The starting design was a 63-residue helical minibinder modelled against a NinB family protein.

Target sequence: MTDLMLRNESDRARLIGYLAGLDLAKPRRLTIVEIRSKRSDAQNRLLWQWNGLIQAHLRDSFGQLASSEEWHEILVAKLWPAEVHPVQLPDGTRYRVGRAKTRKFTTPQMTQYLELLDAYCAEHLQLLLPHPEDLMMAIYCERRGRAA

Starting binder sequence: MSKFFRELYRFLSEEPSPEEAVRYLRRLVRRNASDSQLRTAIVAFKIMFSPEEFAEILRRFRS

The two are predicted to dock like this:
Amino acid sequence: MTDLMLRNESDRARLIGYLAGLDLAKPRRLTIVEIRSKRSDAQNRLLWQWNGLIQAHLRDSFGQLASSEEWHEILVAKLWPAEVHPVQLPDGTRYRVGRAKTRKFTTPQMTQYLELLDAYCAEHLQLLLPHPEDLMMAIYCERRGRAA
Amino acid sequence: MSKFFRELYRFLSEEPSPEEAVRYLRRLVRRNASDSQLRTAIVAFKIMFSPEEFAEILRRFRS
Repeated sequence: MTDLMLRNESDRARLIGYLAGLDLAKPRRLTIVEIRSKRSDAQNRLLWQWNGLIQAHLRDSFGQLASSEEWHEILVAKLWPAEVHPVQLPDGTRYRVGRAKTRKFTTPQMTQYLELLDAYCAEHLQLLLPHPEDLMMAIYCERRGRAA
Repeated sequence: MSKFFRELYRFLSEEPSPEEAVRYLRRLVRRNASDSQLRTAIVAFKIMFSPEEFAEILRRFRS
């Protein structure tokens, strides 16, 4: 497997040279993908904390046994509409980008998804997900209550 | 992902009609799906369908 980065014109020149020398006696598939920044580790941890709470809530309310990962797939499919991002090649050919995966979200995309998930759970599943500030407030209230 | 959930997810990914969803639930009953499997499918339908569509699915399934 060959994995080349295309960050600048020097990388472009190297790829062109590689392709020029490539033996095509057997067919080859070329895949080019956009390098995207990853979501923060904190957002990812919050997402999976929330996914666990959603799973427990759905189990407790409806008696289901699917995993957090399984419900995550359903909720992403519901809340992050499959955007058809046609990629138009120079010859006019168009392709669709597949369904989004949260591991590929940028930080702003993850923020937007978390907001959608929070609103959906509150509005449609009657589940209030904890926010980082709410967790700190709960700890603060617990400490004040004990100190009093 | 369990085989059950992968099949359910594949079915839902094709944007089925409420009628197709009712047939899916009836097929699960015929195949002796467990209560928890049936509940899982119903919750997934609650999430994926509109409230009006989901109510129609339940009404038809019970009739």

The binder's third helix lay across a largely hydrophobic helical surface, with T40, V43, A44, I47 and M48 covering a patch formed by target L58, F62, W71, I74, L75 and K78. Binder S36, R39 and K46 sat along the target's F62 to L65 stretch. From the N-terminus and first helix, M1, S2, F5 and Y9 met the region around target E70, E73 and I74.

All structures and outcomes here are computed predictions, and none was checked by experiment. Each variant was built from, and compared with, the best design up to that point, called the incumbent.

## Variant 1: Y9L and R39A

After Y9L and R39A, the predicted affinity was higher. In helix 1, tyrosine had touched target E73 and I74, and leucine kept only the hydrophobic I74 contact. In helix 3, alanine gave up arginine's hydrogen bond to the target F62 backbone and its contact with G63, settling against Q64. The lost contacts were evidently dispensable, though they do not explain the gain. Both mutations were carried forward.

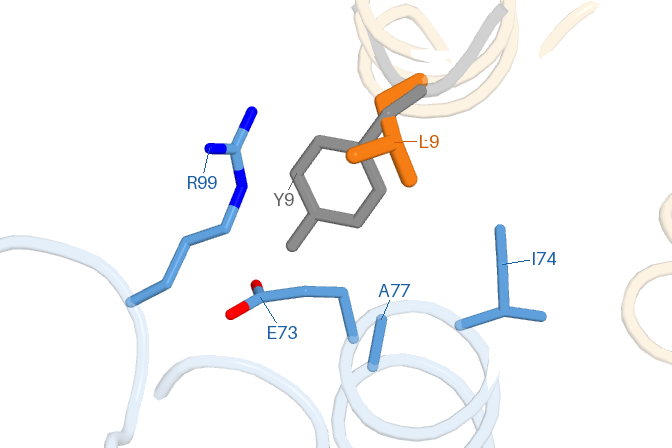
Y9L beside target E73, I74, A77 and R99, with the old side chain gray, the new one orange and target residues blue. In every panel, a dashed line is a polar contact in that particular model; the discussion ignores those that don't recur across predictions.

## Variant 2: F5I and M48L

Introducing F5I and M48L gave far looser predicted binding, and the binder could no longer be placed reliably. F5 had spanned target A66, E70 and I74, while M48 had reached I74 and K78. Both replacements were still hydrophobic, so shape was the likelier problem: a branched side chain may not substitute for a flat ring or a flexible methionine.

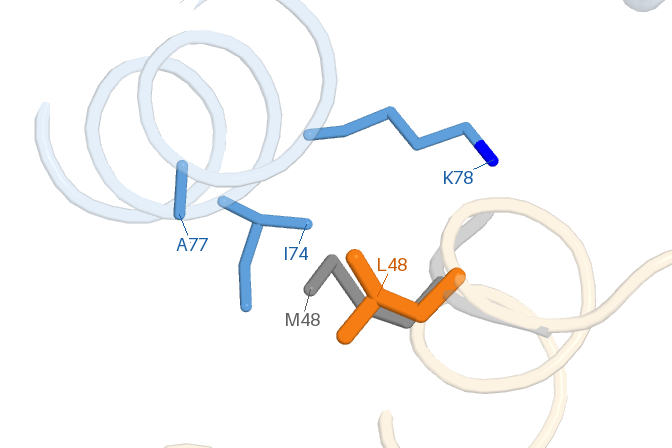
M48L near target I74, A77 and K78, overlaid on the incumbent's pose.

## Variant 3: V43I

The V43I variant was predicted to bind far more weakly than the incumbent, with no dependable bound structure. Valine had nestled among target L58, F62 and W71. Since this mutation came alone and added just one carbon, it suggests a snug pocket with little room to spare.

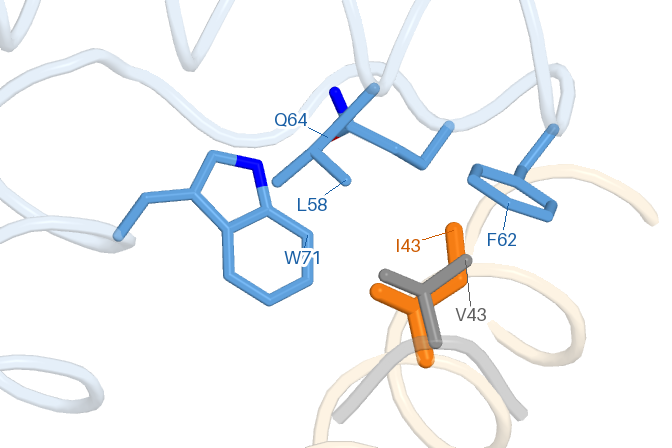
V43I among target L58, F62, Q64 and W71.

## Variant 4: M1Y and F5N

Following M1Y and F5N, predicted binding was sharply reduced, and the pose became uncertain. M1 had rested on target E70. Asparagine at position 5 put a small polar group where a ring had covered target A66, E70 and I74, a plausible cause, although the new tyrosine may have contributed.

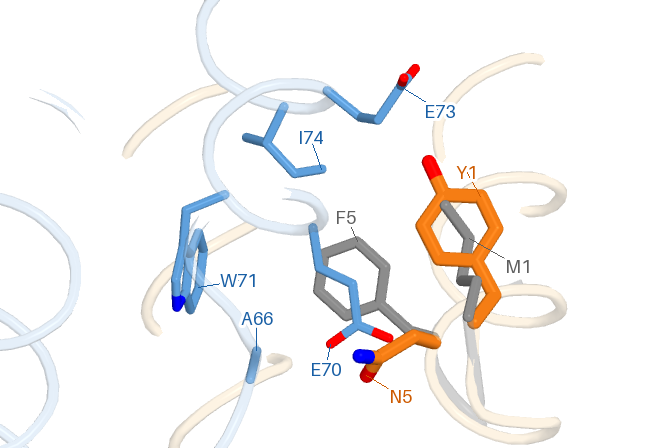
F5N and M1Y near target A66, E70, E73 and I74, overlaid on the incumbent's pose.

## Variant 5: F5I and A39E

After F5I and A39E, the computed affinity was much lower, with no trustworthy placement. Glutamate brought a charge to where alanine had met target Q64. Still, F5I had now fared badly with two different partners, which cast more suspicion on losing the ring.

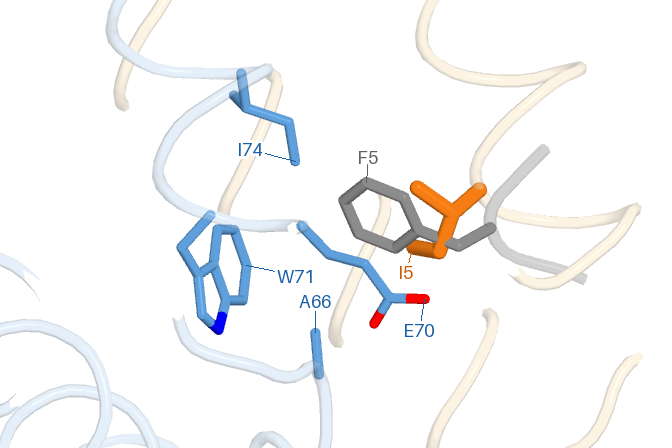
F5I beside target A66, E70, W71 and I74.

## Variant 6: F5R and A39G

With F5R and A39G came far looser modelled binding and an unresolved pose. Arginine might in principle have paired with target E70, but it would cover I74 poorly. Glycine removed the methyl group facing target Q64 and tends to destabilize helices. Every variant lacking F5 had done badly, though each carried a second mutation.

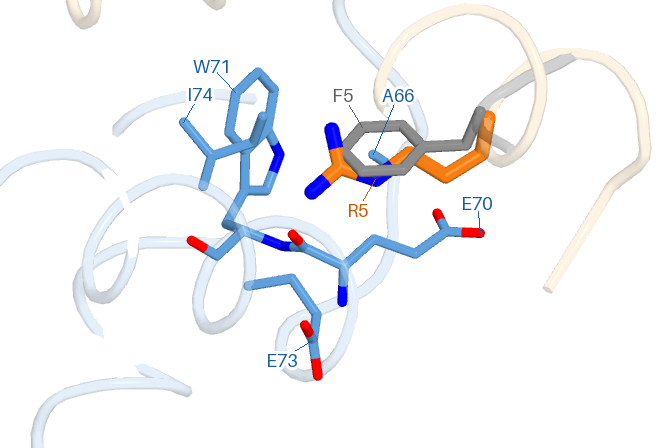
F5R near target A66, E70, E73 and I74, overlaid on the incumbent's pose.

## Variant 7: S2E and A44I

The variant with S2E and A44I was predicted to be far weaker than the incumbent and lacked a convincing pose. The S2 backbone had hydrogen-bonded to target E70, so glutamate there risked repulsion. A44 had sat against target W71, where isoleucine may have been too bulky. Either could account for the result.

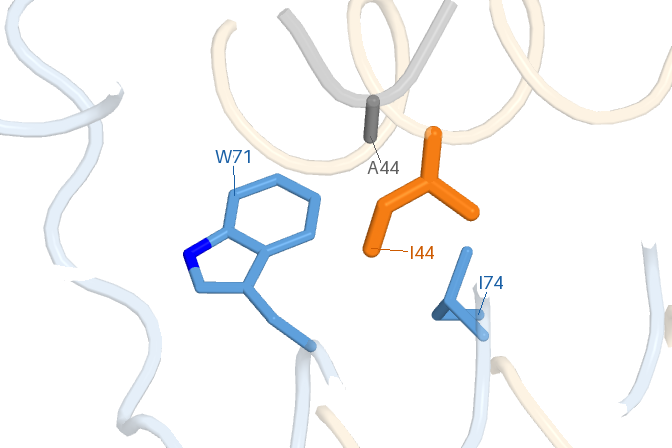
A44I next to target W71 and I74.

## Variant 8: T40W and V43M

Following T40W and V43M, computed binding dropped steeply, leaving the binder's position in doubt. Both original residues had touched target W71, and V43 had also met L58 and F62. Enlarging them together probably crowded this surface, consistent with V43I.

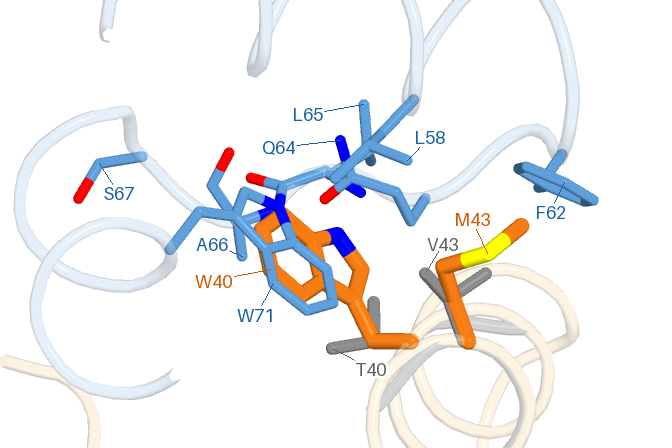
T40W and V43M near target L58, F62, L65 and W71, overlaid on the incumbent's pose.

## Variant 9: L12M and S36Q

After L12M and S36Q, the predicted affinity was far lower, and no reliable complex emerged. L12 had only grazed target I74, and S36 had leaned on target L65. These modest contacts do not explain so large a loss.

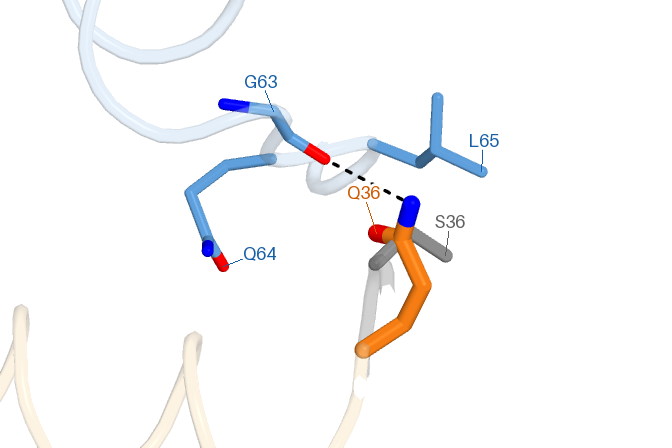
S36Q beside target G63, Q64 and L65.

## Variant 10: E14Q and K46Y

Introducing E14Q and K46Y gave tighter predicted binding. In helix 3, lysine had lain against target F62, whereas tyrosine reached target H124 and L125 and hydrogen-bonded to the H124 backbone. A ring tipped with a hydroxyl suits a site offering both nonpolar surface and an exposed backbone. Position 14, previously without a steady contact, now touched Y95 on a target strand.

Elsewhere, binder E15 formed a salt bridge with target R96, the S2 side chain hydrogen-bonded to target E70, and the I47 backbone to target K78. The credit could not be divided, and both mutations were kept.

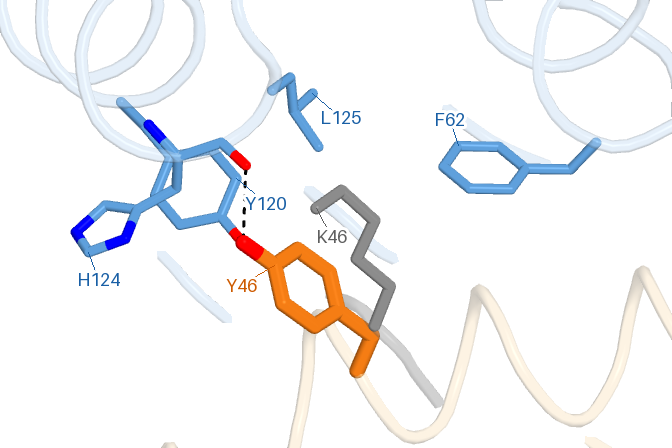
K46Y with target F62, Y120, H124 and L125.

## Variant 11: S13L

The S13L variant was predicted to bind more strongly than the incumbent, and replaced it. Serine, in helix 1, had shared a backbone-to-backbone hydrogen bond with target R96. Leucine instead lay against target R99. Arginine has a long nonpolar stem, and covering it plausibly explains the gain from this single mutation.

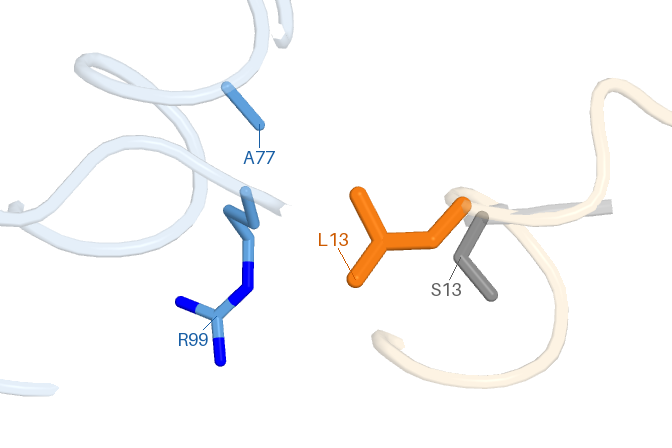
S13L near target A77 and R99.

## Variant 12: M1K and I47V

Following M1K and I47V, predicted binding was reduced. Lysine kept methionine's contacts with target E70 and E73 and added a salt bridge to E73, while binder Q14 gained contacts with target Y95 and R96. Valine, however, held on to target I74 and K78 but no longer reached W71 or L75, and binder T40 also lost W71. Thinner hydrophobic packing probably outweighed the additions, and neither mutation was kept.

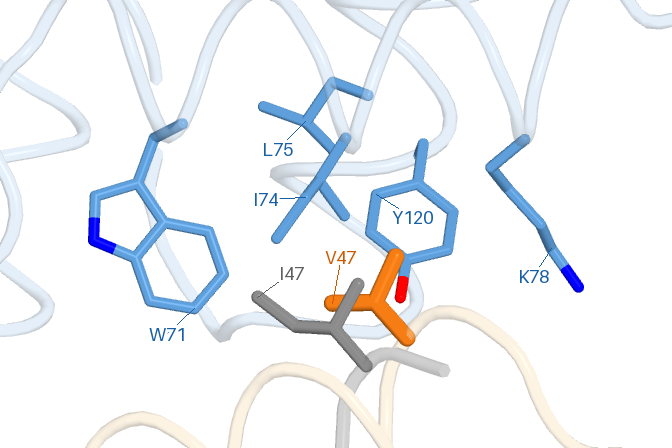
I47V among target W71, I74, L75, K78 and Y120.

## Variant 13: M1H and Y46V

After M1H and Y46V, the modelled affinity was much lower, with no credible pose. Valine could neither make tyrosine's hydrogen bond to the target H124 backbone nor easily reach L125. That fits a useful role for Y46, but histidine replacing M1 beside target E70 and E73 may have shared the blame.

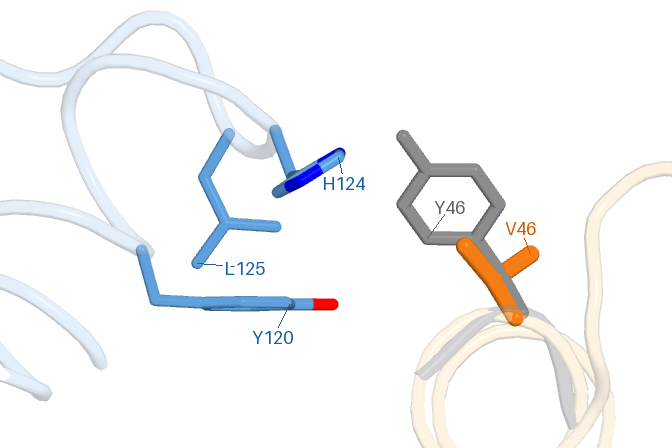
Y46V near target Y120, H124 and L125, overlaid on the incumbent's pose.

## Variant 14: R10E and E15K

With R10E and E15K came tighter computed binding. Neither position had a steady contact in the incumbent, where the earlier E15 salt bridge had not persisted. Now E10 paired with target R99, and K15, in the loop after helix 1, lay against target V97. Binder L9 also met R99, while L13 gained both side-chain contact and a backbone hydrogen bond with V97. Replacing a like charge near R99 with an opposite one may have helped seat this region. Both mutations were carried forward.

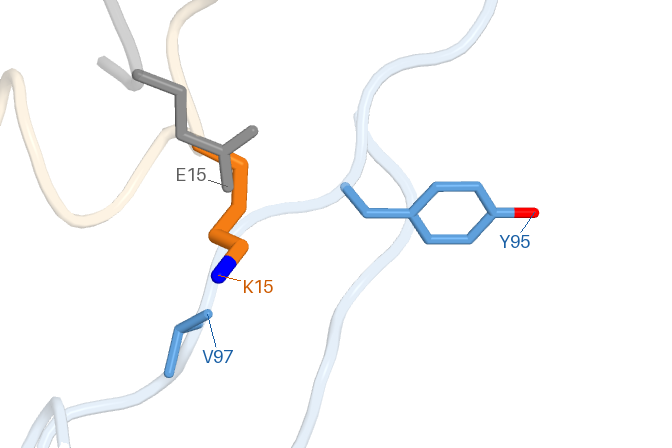
E15K beside target Y95 and V97.

## Variant 15: Q14I and E20W

Predicted binding of the variant with Q14I and E20W was on par with the incumbent, which stayed. Glutamine had brushed target R94, Y95 and R96, and isoleucine settled on R96. In helix 2, tryptophan traded the salt bridge with target R94 for contact and a hydrogen bond with target D91, while the binder's K15 backbone picked up R94. Gains and losses appeared to cancel.

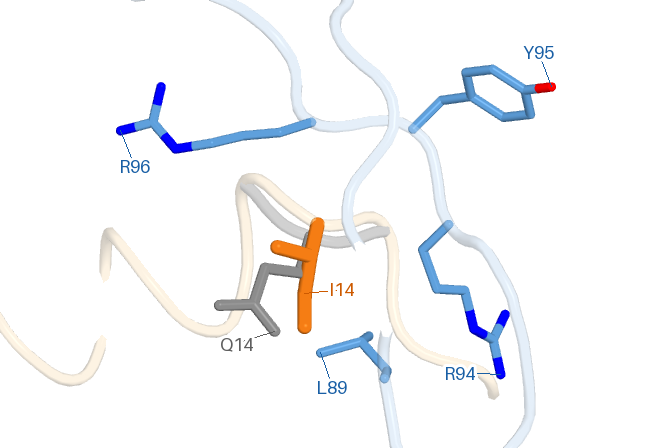
Q14I near target L89, R94, Y95 and R96.

## Variant 16: E10D and A44I

Following E10D and A44I, predicted binding was greatly reduced. The shorter aspartate lost the salt bridge to target R99, and binder L13 and K15 lost their hold on target V97. Isoleucine at 44 touched target I74 as well as W71, and binder T40 and V43 picked up target Q64, hinting that helix 3 had shifted. These extra contacts did not compensate. A44I had now appeared in two poor variants, though never alone.

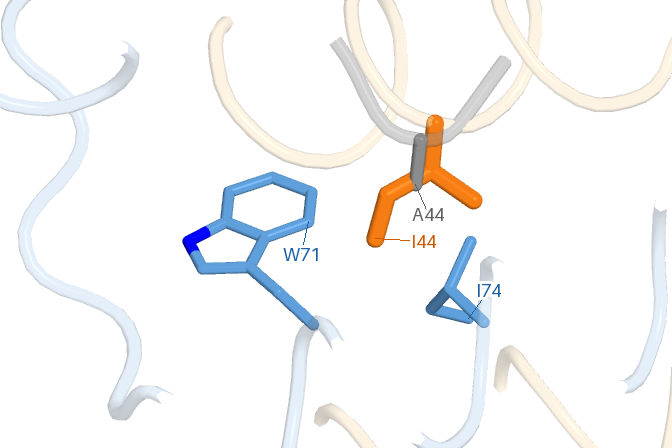
A44I against target W71 and I74.

## Variant 17: S36A and A39Q

After S36A and A39Q, the predicted affinity was about the same, so the incumbent remained. Alanine at 36 kept serine's contact with target L65, suggesting the hydroxyl mattered little. Glutamine at 39 gave up target Q64 and only skimmed F62.

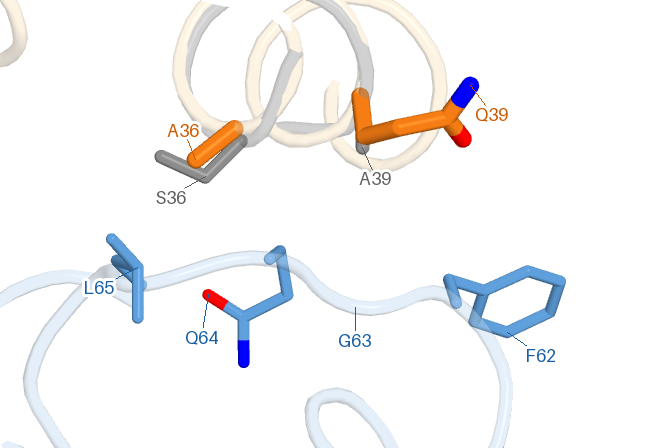
S36A and A39Q along target F62, G63, Q64 and L65.

## The final design and what the target favors

The best design was variant 14, carrying Y9L, R10E, S13L, E14Q, E15K, R39A and K46Y. It had a confidently modelled interface and was predicted to bind far better than the starting design.

Final binder sequence: MSKFFRELLEFLLQKPSPEEAVRYLRRLVRRNASDSQLATAIVAFYIMFSPEEFAEILRRFRS

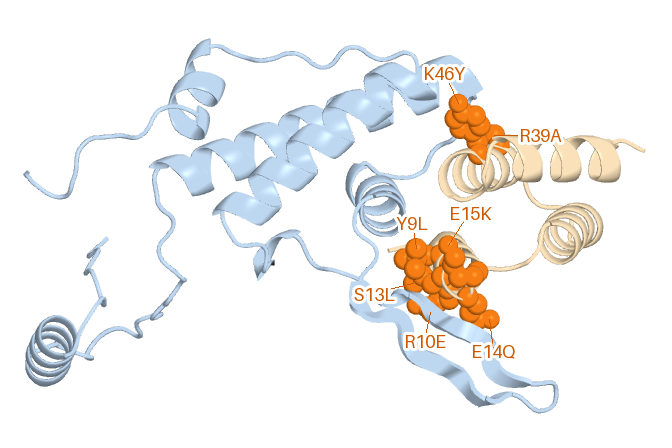
The whole final complex, with the target pale blue, the binder pale orange and side chains that differ from the start as orange spheres.

The predictions favored a closely fitted hydrophobic core against target L58, F62, W71, I74 and L75. On the binder, that meant valine at 43, small residues at 40 and 44, isoleucine at 47, methionine at 48 and phenylalanine at 5. The evidence was cleanest for V43, since the others were only changed in pairs.

Around that core, the models favored tyrosine at 46 for target H124 and L125, and leucine at 13 with glutamate at 10 for target R99. L9 and K15 completed the contact with target R99 and V97. Binder positions 14, 20, 36 and 39 tolerated some substitutions without a predicted gain.

The changes to avoid, on these predictions, were added bulk facing target W71, loss of the ring at binder position 5, and shorter side chains at 10, 46 or 47. The gains came mostly from extending the rim of the interface while leaving its core intact.